The target is an FlgN family protein from Caldicellulosiruptor.

Target sequence: MYEKLINLLEKKEELVDKFLELTNLQQEYILNDNFDELSEIVDKKAKLIERINILDDEFIKEFEGIKKAKNIKSFDEITDIDKETGILLKSLTSSIMEKLKVIKDIDEKNNILIRAKFDEVKRTIKTLRYKKEAIKDYTSYKQMDYHSGFDRKE

Starting binder: MSLLELQILITKIIIAHNKPMIGLIPSGAKLARGEKYTKEQKEDIAKHQKMIKEFEEILKELEKQ

In silico complex, binder last:
């Protein structure tokens, strides 16, 4: 009865582990300006989310079936589960939730870091535009002065 | 890669980063006692939605150049 729930949680934990690994790697790539690799990581994370959502939907469907069959409203009301299965379900759930908290914390830092990289590139573009305009003004001034002097002699 | 192309790439990365995070936030709540989000989870969703909206507007402006 509860084996399908355990299997779904085990599969989910594997995907969450991969998501955490990619989230850590993402931070490294942001700091090292590896933006092409970073784009690939973000795509892989999006695909993992799709797979996690499928597992979540299957888990909810299976659990709703159990609640109806047992006439219960929550997991805490289950009384016919052997001790070892109950401990495993709680352990898997707690492990997944702890990893999701870690992912959230790193993701917040990654968002700050990637925003800072965006701002850095924006400032660089602004600086280069200013230098380009200063060179253009100097070149135009020099060309105008040269033509003006040349025309007066002729 | 030009600096404008890099700016566009980083903008796309920011958008693509925030979209999946909205999908991940409810995963913990789905394991709990229902699908209702906590105040913290609602705020996290709104924060990511705001980030997506801001950078989609930036991307639109950048791609006009």
């Amino acid at each position: 009865m509860y084996e399908k729930l355990i299997n779904l949680l085990e599969k989910k934990e594997e995907l969450v582990d991969k998501f955490l690994e990619l989230t850590n790697l993402q931070q490294e790539y942001i700091l090292n300006d590896n933006f092409d690799e970073l784009s690939e990581i973000v795509d892989k994370k999006a695909k993992l989310i799709e797979r996690i959502n499928i597992l979540d939907d299957e888990f909810i469907k299976e659990f709703e079936g159990i609640k109806k069959a047992k006439n219960i409203k929550s997991f805490d009301e289950i009384t016919d589960i052997d001790k070892e299965t109950g401990i495993l379900l709680k352990s898997l759930t707690s492990s997944i939730m702890e990893k999701l908290k870690v992912i959230k914390d790193i993701d917040e830092k990654n968002n700050i870091l990637i925003r800072a990289k965006f701002d850095e590139v924006k400032r660089t573009i602004k600086t280069l535009r200013y230098k380009k305009e200063a060179i253009k003004d100097y070149t135009s001034y020099k060309q105008m002065d040269y033509h003006s002097g040349f025309d007066r002699k002729e | 890669m030009s600096l404008l192309e890099l700016q566009i790439l980083i903008t796309k990365i920011i958008i693509a980063h925030n979209k999946p995070m909205i999908g991940l936030i409810p995963s913990g709540a789905k394991l709990a006692r229902g699908e209702k989000y906590t105040k913290e989870q609602k705020e996290d969703i709104a924060k990511h939605q705001k980030m997506i909206k801001e950078f989609e507007e930036i991307l639109k402006e950048l791609e006009k150049q």

All structures here are computed, and every effect on binding is a prediction rather than a measurement.

What do the binder mutations N18Y and F55K do to the starting design? N18 hydrogen-bonds to target N111, while F55 rests against target R115 and F118.

Prediction: The modelled interaction gets much weaker. Y18 trades the N111 hydrogen bond for one to target R115, K55 only grazes F118, and binder E54 loses its salt bridge to R115. Lysine may be unwelcome beside that arginine, though either mutation could be responsible.

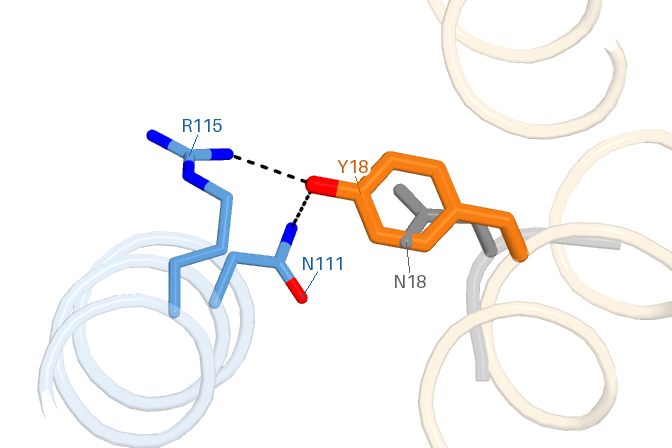
N18Y beside target N111 and R115, with the old side chain gray, the new one orange and target residues blue. Throughout, dashed lines are the polar contacts of just the one model drawn; the discussion ignores those that don't recur across predictions.

What about L6R with F55V? Binder L6 touches target F35 and V121, and F55 again starts against target R115 and F118.

Prediction: This variant is a poorer predicted binder than the start. R6 gains a salt bridge to target D33 but leaves V121, and V55 reaches only F118. The new charge pair probably cannot repay the lost packing.

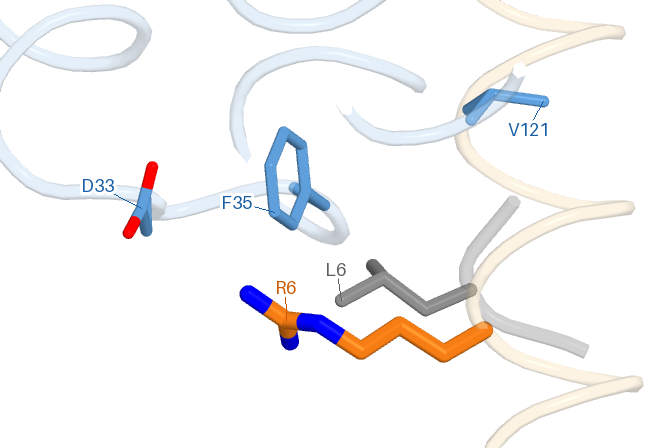
L6R with target D33, F35 and V121.

How do I14R and R33K fare? Binder I14 lies against target I114 and F118, and R33 forms a salt bridge with target D76.

Prediction: Predicted binding is far weaker. R14 loses F118 and sits close to the target's positively charged R115, while K33 has no lasting partner. Charge repulsion at a hydrophobic site is a plausible cause, but the missing salt bridge may also count.

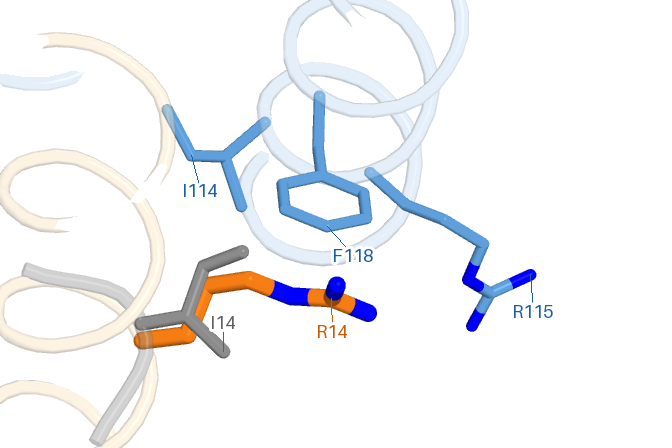
I14R with target I114, R115 and F118.

What happens with L4I, L6F and K30Y? Binder L4 brushes target I125, L6 meets target F35 and V121, and K30 lies along target D56 and I60.

Prediction: Predicted binding is about the same, so the start remains the running best. I4 settles against I125, F6 adds target K117, and Y30 hydrogen-bonds to target E64 and K67. Extra contacts do not automatically bring an advantage.

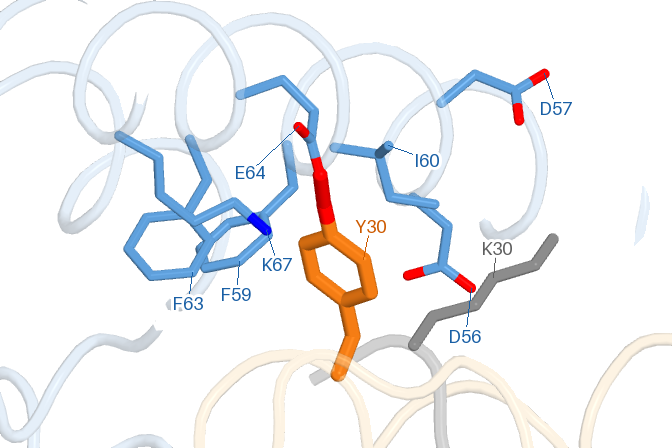
K30Y with target D56, I60, F63, E64 and K67.

How does the binder respond to I14E and Q65Y? Its I14 contacts target I114 and F118, and its terminal Q65 hydrogen-bonds to target R129.

Prediction: The result is a much poorer predicted binder. E14 keeps I114 but loses F118, Y65 makes no stable contact, and the bond from binder N18 to target N111 disappears. Both charges have now fared badly at position 14, suggesting a need for nonpolar surface, although neither was tested alone.

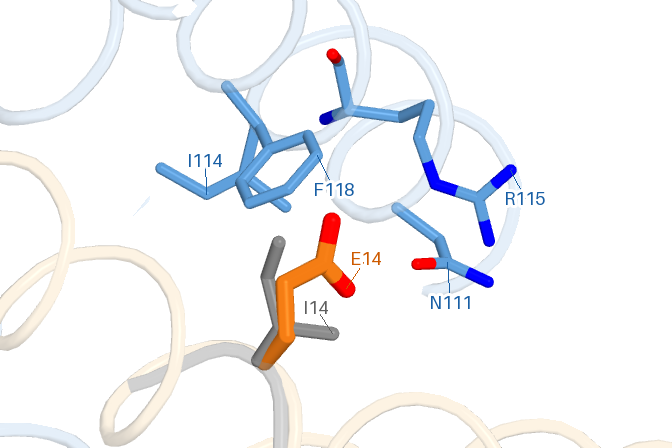
I14E with target N111, I114, R115 and F118.

What follows from P20F and E35G? P20, in the binder's first helix, touches target A46, while E35, in the loop, skims target I60.

Prediction: The modelled interaction gets much stronger, and both mutations enter the running best. F20 reaches target F19, V42, K45 and I49, whereas G35 has no steady partner. The ring probably fills a largely hydrophobic patch, and removing proline may steady the helix, but the glycine's share cannot be separated out.

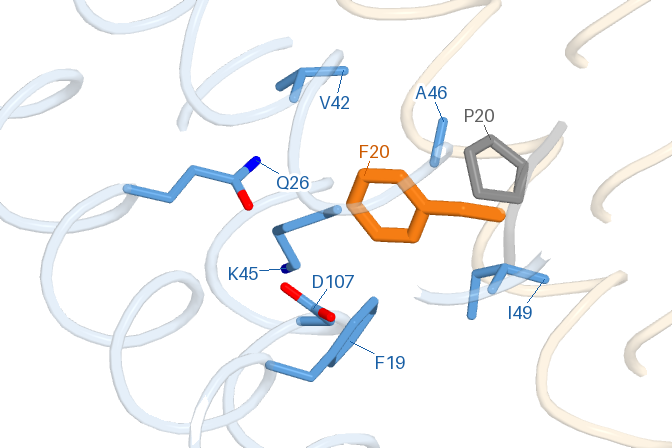
P20F with target F19, V42, K45, A46 and I49.

On this new background, what do Q7L, H17D and L24E do? Binder Q7 lies against target F118, V121 and I125. H17 hydrogen-bonds to target Q26 and the D107 backbone and touches N111 and I114, while binder L24 meets target F19, I49 and L100.

Prediction: Predicted binding is weaker. L7 keeps the same neighbors, but D17 retains only the Q26 bond and E24 just grazes L100. Aspartate may be too short to replace histidine and poorly suited to the acidic D107 nearby, though the other mutations may contribute.

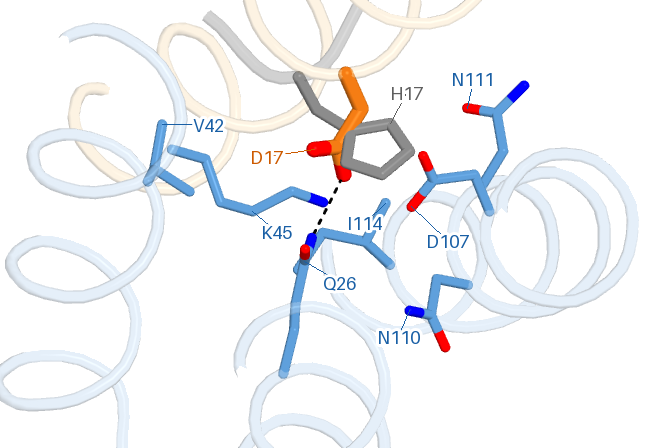
H17D with target Q26, D107, N111 and I114.

How about L3I, Q7Y and I14F? Binder L3 touches target I125, Q7 meets target F118, V121 and I125, and I14 sits against target I114 and F118.

Prediction: The modelled interaction hardly changes. On the target, I3 adds T124 and L128, Y7 adds K122, and F14 contacts N111, I114 and R115. F14 gives up F118 without an evident net cost, so staying hydrophobic may matter more than that particular contact.

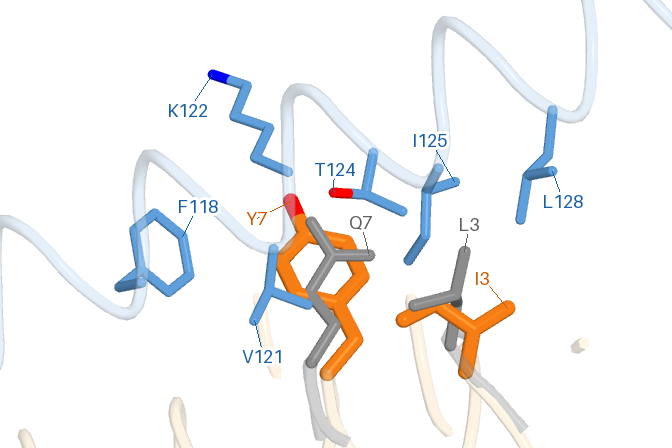
Q7Y and L3I with target F118, V121, K122, T124, I125 and L128.

What comes of F20I, L24E and P26K? Binder F20 contacts target F19, V42, K45 and I49, and L24 meets target F19, I49 and L100. Binder P26 has no regular partner.

Prediction: This is a better predicted binder, and all three mutations carry into the running best. I20 covers target F19, V42, K45 and A46. E24 lies against target F19, I103 and the like-charged D107, and K26 brushes target N53. These contacts do not readily explain the gain; removing another proline from the first helix might.

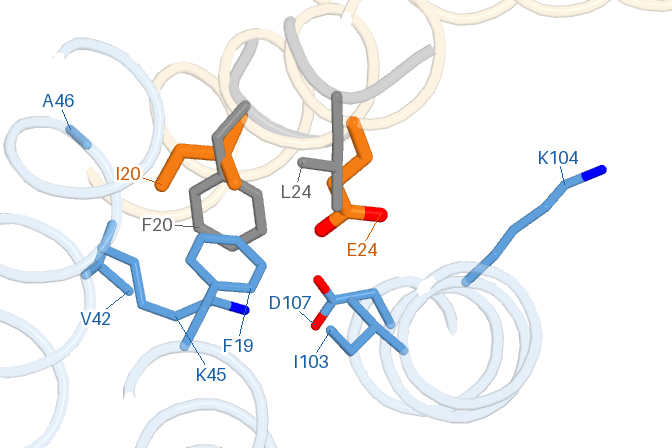
F20I and L24E with target F19, V42, K45, A46, I103 and D107.

Where do I10R, E24K and K26E lead? Binder I10 sits among target F35, I114, K117 and F118. E24 neighbors target F19, I103 and D107, and K26 lightly meets target N53.

Prediction: Predicted binding is much weaker. That is despite salt bridges from K24 to target D107 and from R10 to target E120, with E26 still skimming N53. Of the isoleucine's partners, R10 keeps only F35, so disruption of this hydrophobic cluster is a likely, though unisolated, cause.

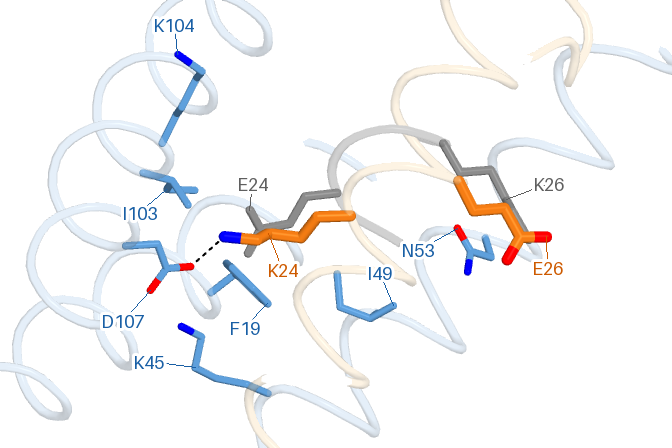
E24K and K26E with target F19, N53, I103 and D107.

What is the effect of A16S and E24D? Binder A16 makes glancing contact with target V42, and E24 reaches target F19, I103 and D107.

Prediction: Little changes in predicted binding. S16 still only grazes V42, and the shorter D24 keeps F19 and stays near D107 while losing I103. The glutamate's full reach seems dispensable.

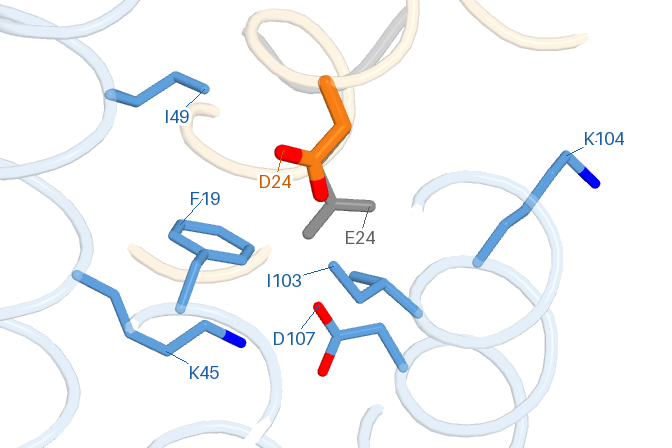
E24D with target F19, I103 and D107.

What if E24L restores the leucine, alongside N18L and H48N? Binder E24 contacts target F19, I103 and D107. N18 hydrogen-bonds to target N111, which binder H48 just reaches.

Prediction: The variant is about level with the running best as a predicted binder. L24 meets target F19, I49 and I103, L18 loses the hydrogen bond, and N48 has no steady contact. Neither that bond nor a charge at position 24 appears essential, unless opposing effects cancel.

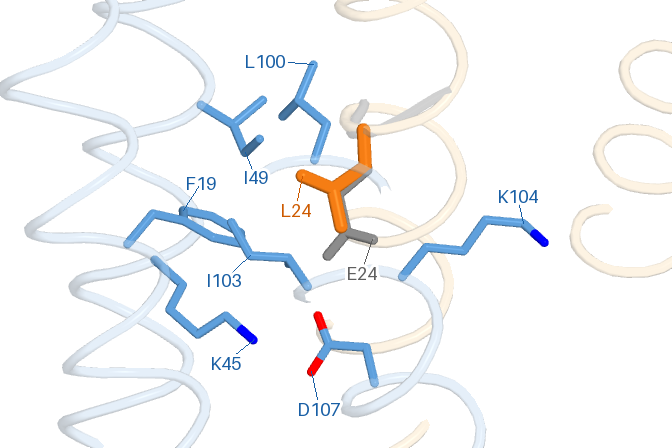
E24L with target F19, I49, I103 and D107.

How do L3V, K26R and S27A play out? Binder L3 rests on target I125, K26 brushes target N53, and the S27 side chain hydrogen-bonds to target K12 and D56.

Prediction: The modelled interaction holds roughly steady. V3 keeps I125, while R26 hydrogen-bonds to N53 and forms a salt bridge with target D57. A27 retains a backbone bond to K12 and touches target L100. The polar gains may offset the loss of the serine's hydroxyl.

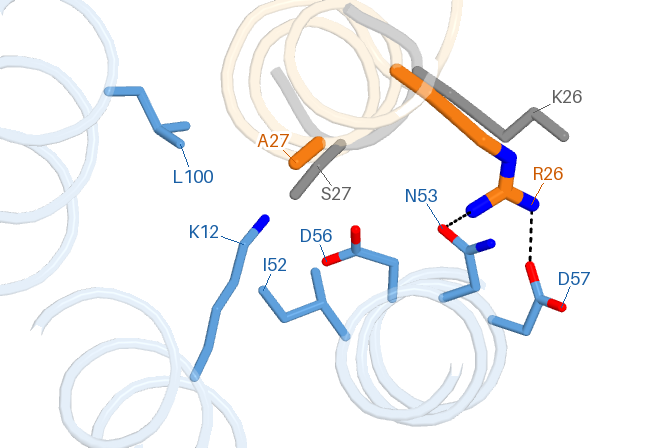
S27A and K26R with target K12, N53, D56, D57 and L100.

Do L3F and L9V change the picture? Binder L3 touches target I125, and L9 leans on target F35.

Prediction: Predicted binding stays much the same. F3 spreads across target V121, T124, I125 and L128, while V9 falls out of contact. Position 3 seems to accept hydrophobic side chains of quite different sizes.

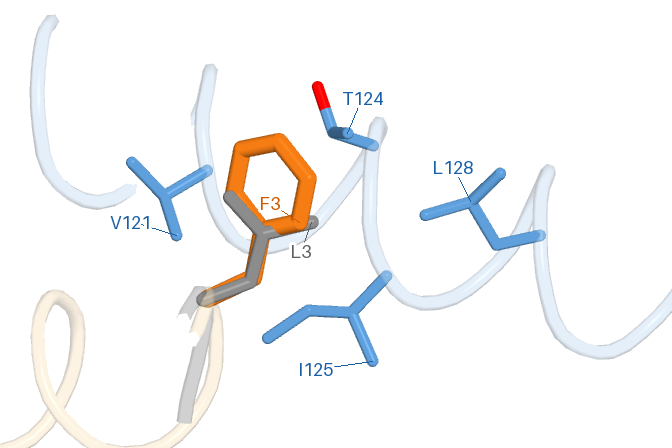
L3F with target V121, T124, I125 and L128.

What about M21R and K30S? Binder M21 lies along target D107, E108 and N111. K30 touches target D56 and I60, hydrogen-bonds to N53 and pairs with the charge of D57.

Prediction: This is a comparable predicted binder. R21 forms a salt bridge with E108, while S30 keeps D56 and I60 but loses the links to N53 and D57. One charge pair may replace the other, or both may contribute little.

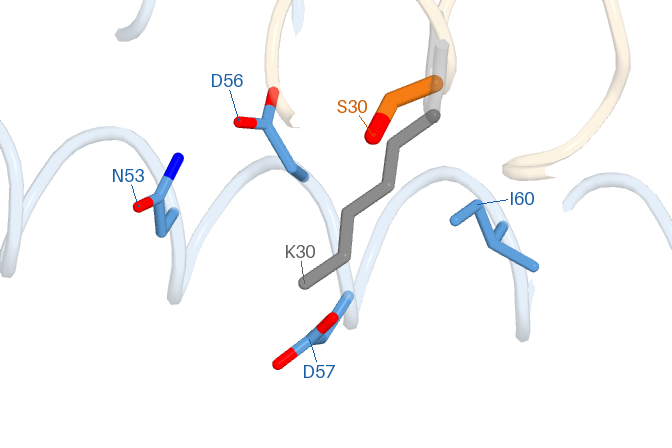
K30S with target N53, D56, D57 and I60.

How do M1F, F55Y and I58M compare? Binder M1 skims target D36. In the second helix, F55 meets target R115 and F118, and I58 also touches F118.

Prediction: There is no clear shift in the modelled interaction. F1 has no lasting partner, Y55 and M58 both keep F118, and Y55 hydrogen-bonds to R115. Set beside the lysine and valine variants, this suggests that an aromatic ring suits position 55.

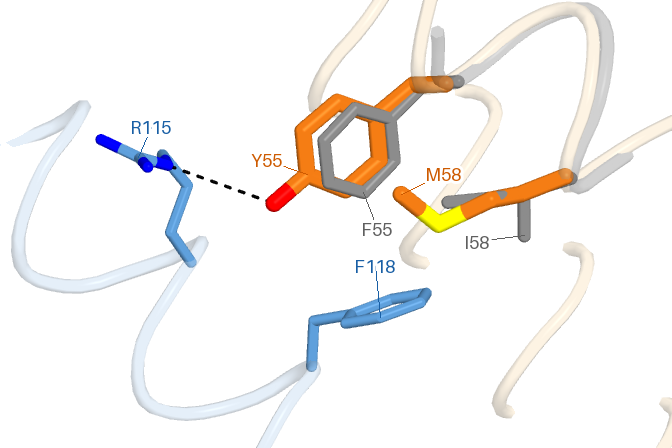
F55Y and I58M with target R115 and F118.

What do I20Y and G28M bring? Binder I20 contacts target F19, V42, K45 and A46, while G28 scarcely reaches target M97 and L100.

Prediction: Predicted binding is essentially unchanged. Y20 adds target I49 and hydrogen bonds to Q26 and K45, and M28 lies against target M97, L100, K101 and K104. Binder S27, K30 and L31 lose some contacts, so accommodating the extra bulk may cost what it gains.

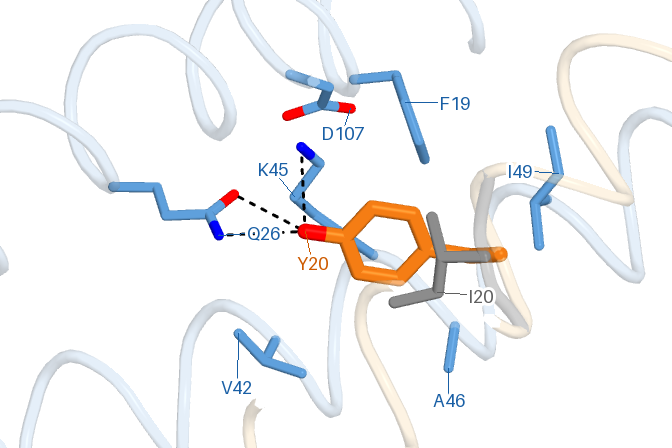
I20Y with target F19, Q26, V42, K45, A46 and I49.

What happens with I14D and Q65W? Binder I14 sits against target I114 and F118, and Q65 now only grazes target R129.

Prediction: The variant is a far poorer predicted binder. It cannot be placed reliably on the target, leaving no contacts to interpret. The outcome does fit the other variants with a charge at position 14, although W65 may share the blame.

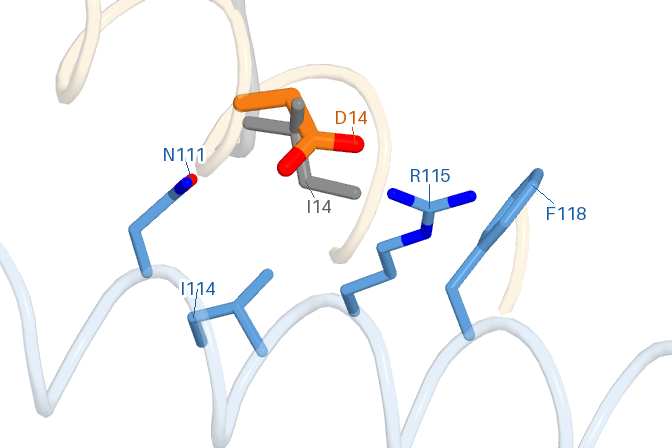
I14D with target N111, I114, R115 and F118.

The best design overall carries P20I, L24E, P26K and E35G relative to the start. Its predicted binding is far stronger, and its interface is modelled with confidence.

Final binder: MSLLELQILITKIIIAHNKIMIGEIKSGAKLARGGKYTKEQKEDIAKHQKMIKEFEEILKELEKQ

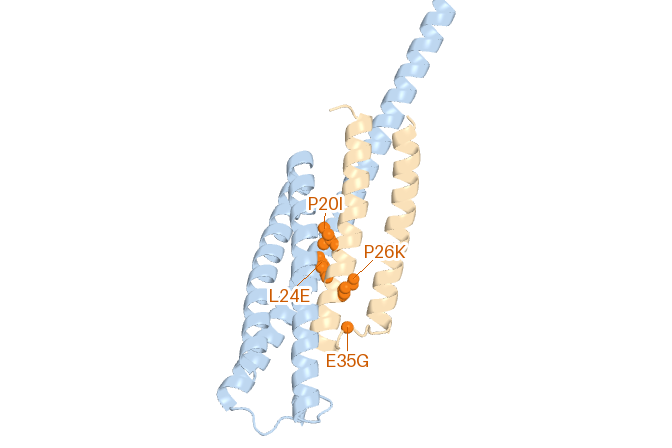
The final complex, with the target pale blue, the binder pale orange and side chains that differ from the start as orange spheres.

So what does this target want? The predictions favor a long first helix with a mostly hydrophobic face. Binder L6, I10, I13 and I14 cover the region around target F35, L38, I114, F118 and V121, and H17 supplies hydrogen bonds to target Q26 and the D107 backbone. Position 20 suits a substantial side chain such as isoleucine, phenylalanine or tyrosine against target F19 and V42. Binder L31, never varied, meets target F59 and I96. From the second helix, an aromatic residue at 55 and a hydrophobic one at 58 cover target F118.

There appears to be more freedom at binder positions 3, 24, 26 and 30, and added salt bridges or hydrogen bonds bring no dependable predicted gain. Because mutations came in groups, these preferences are inferences. With that caveat, the predictions favor keeping prolines out of the first helix, avoiding aspartate at 17 and lysine or valine at 55, and keeping charge away from positions 6, 10 and especially 14.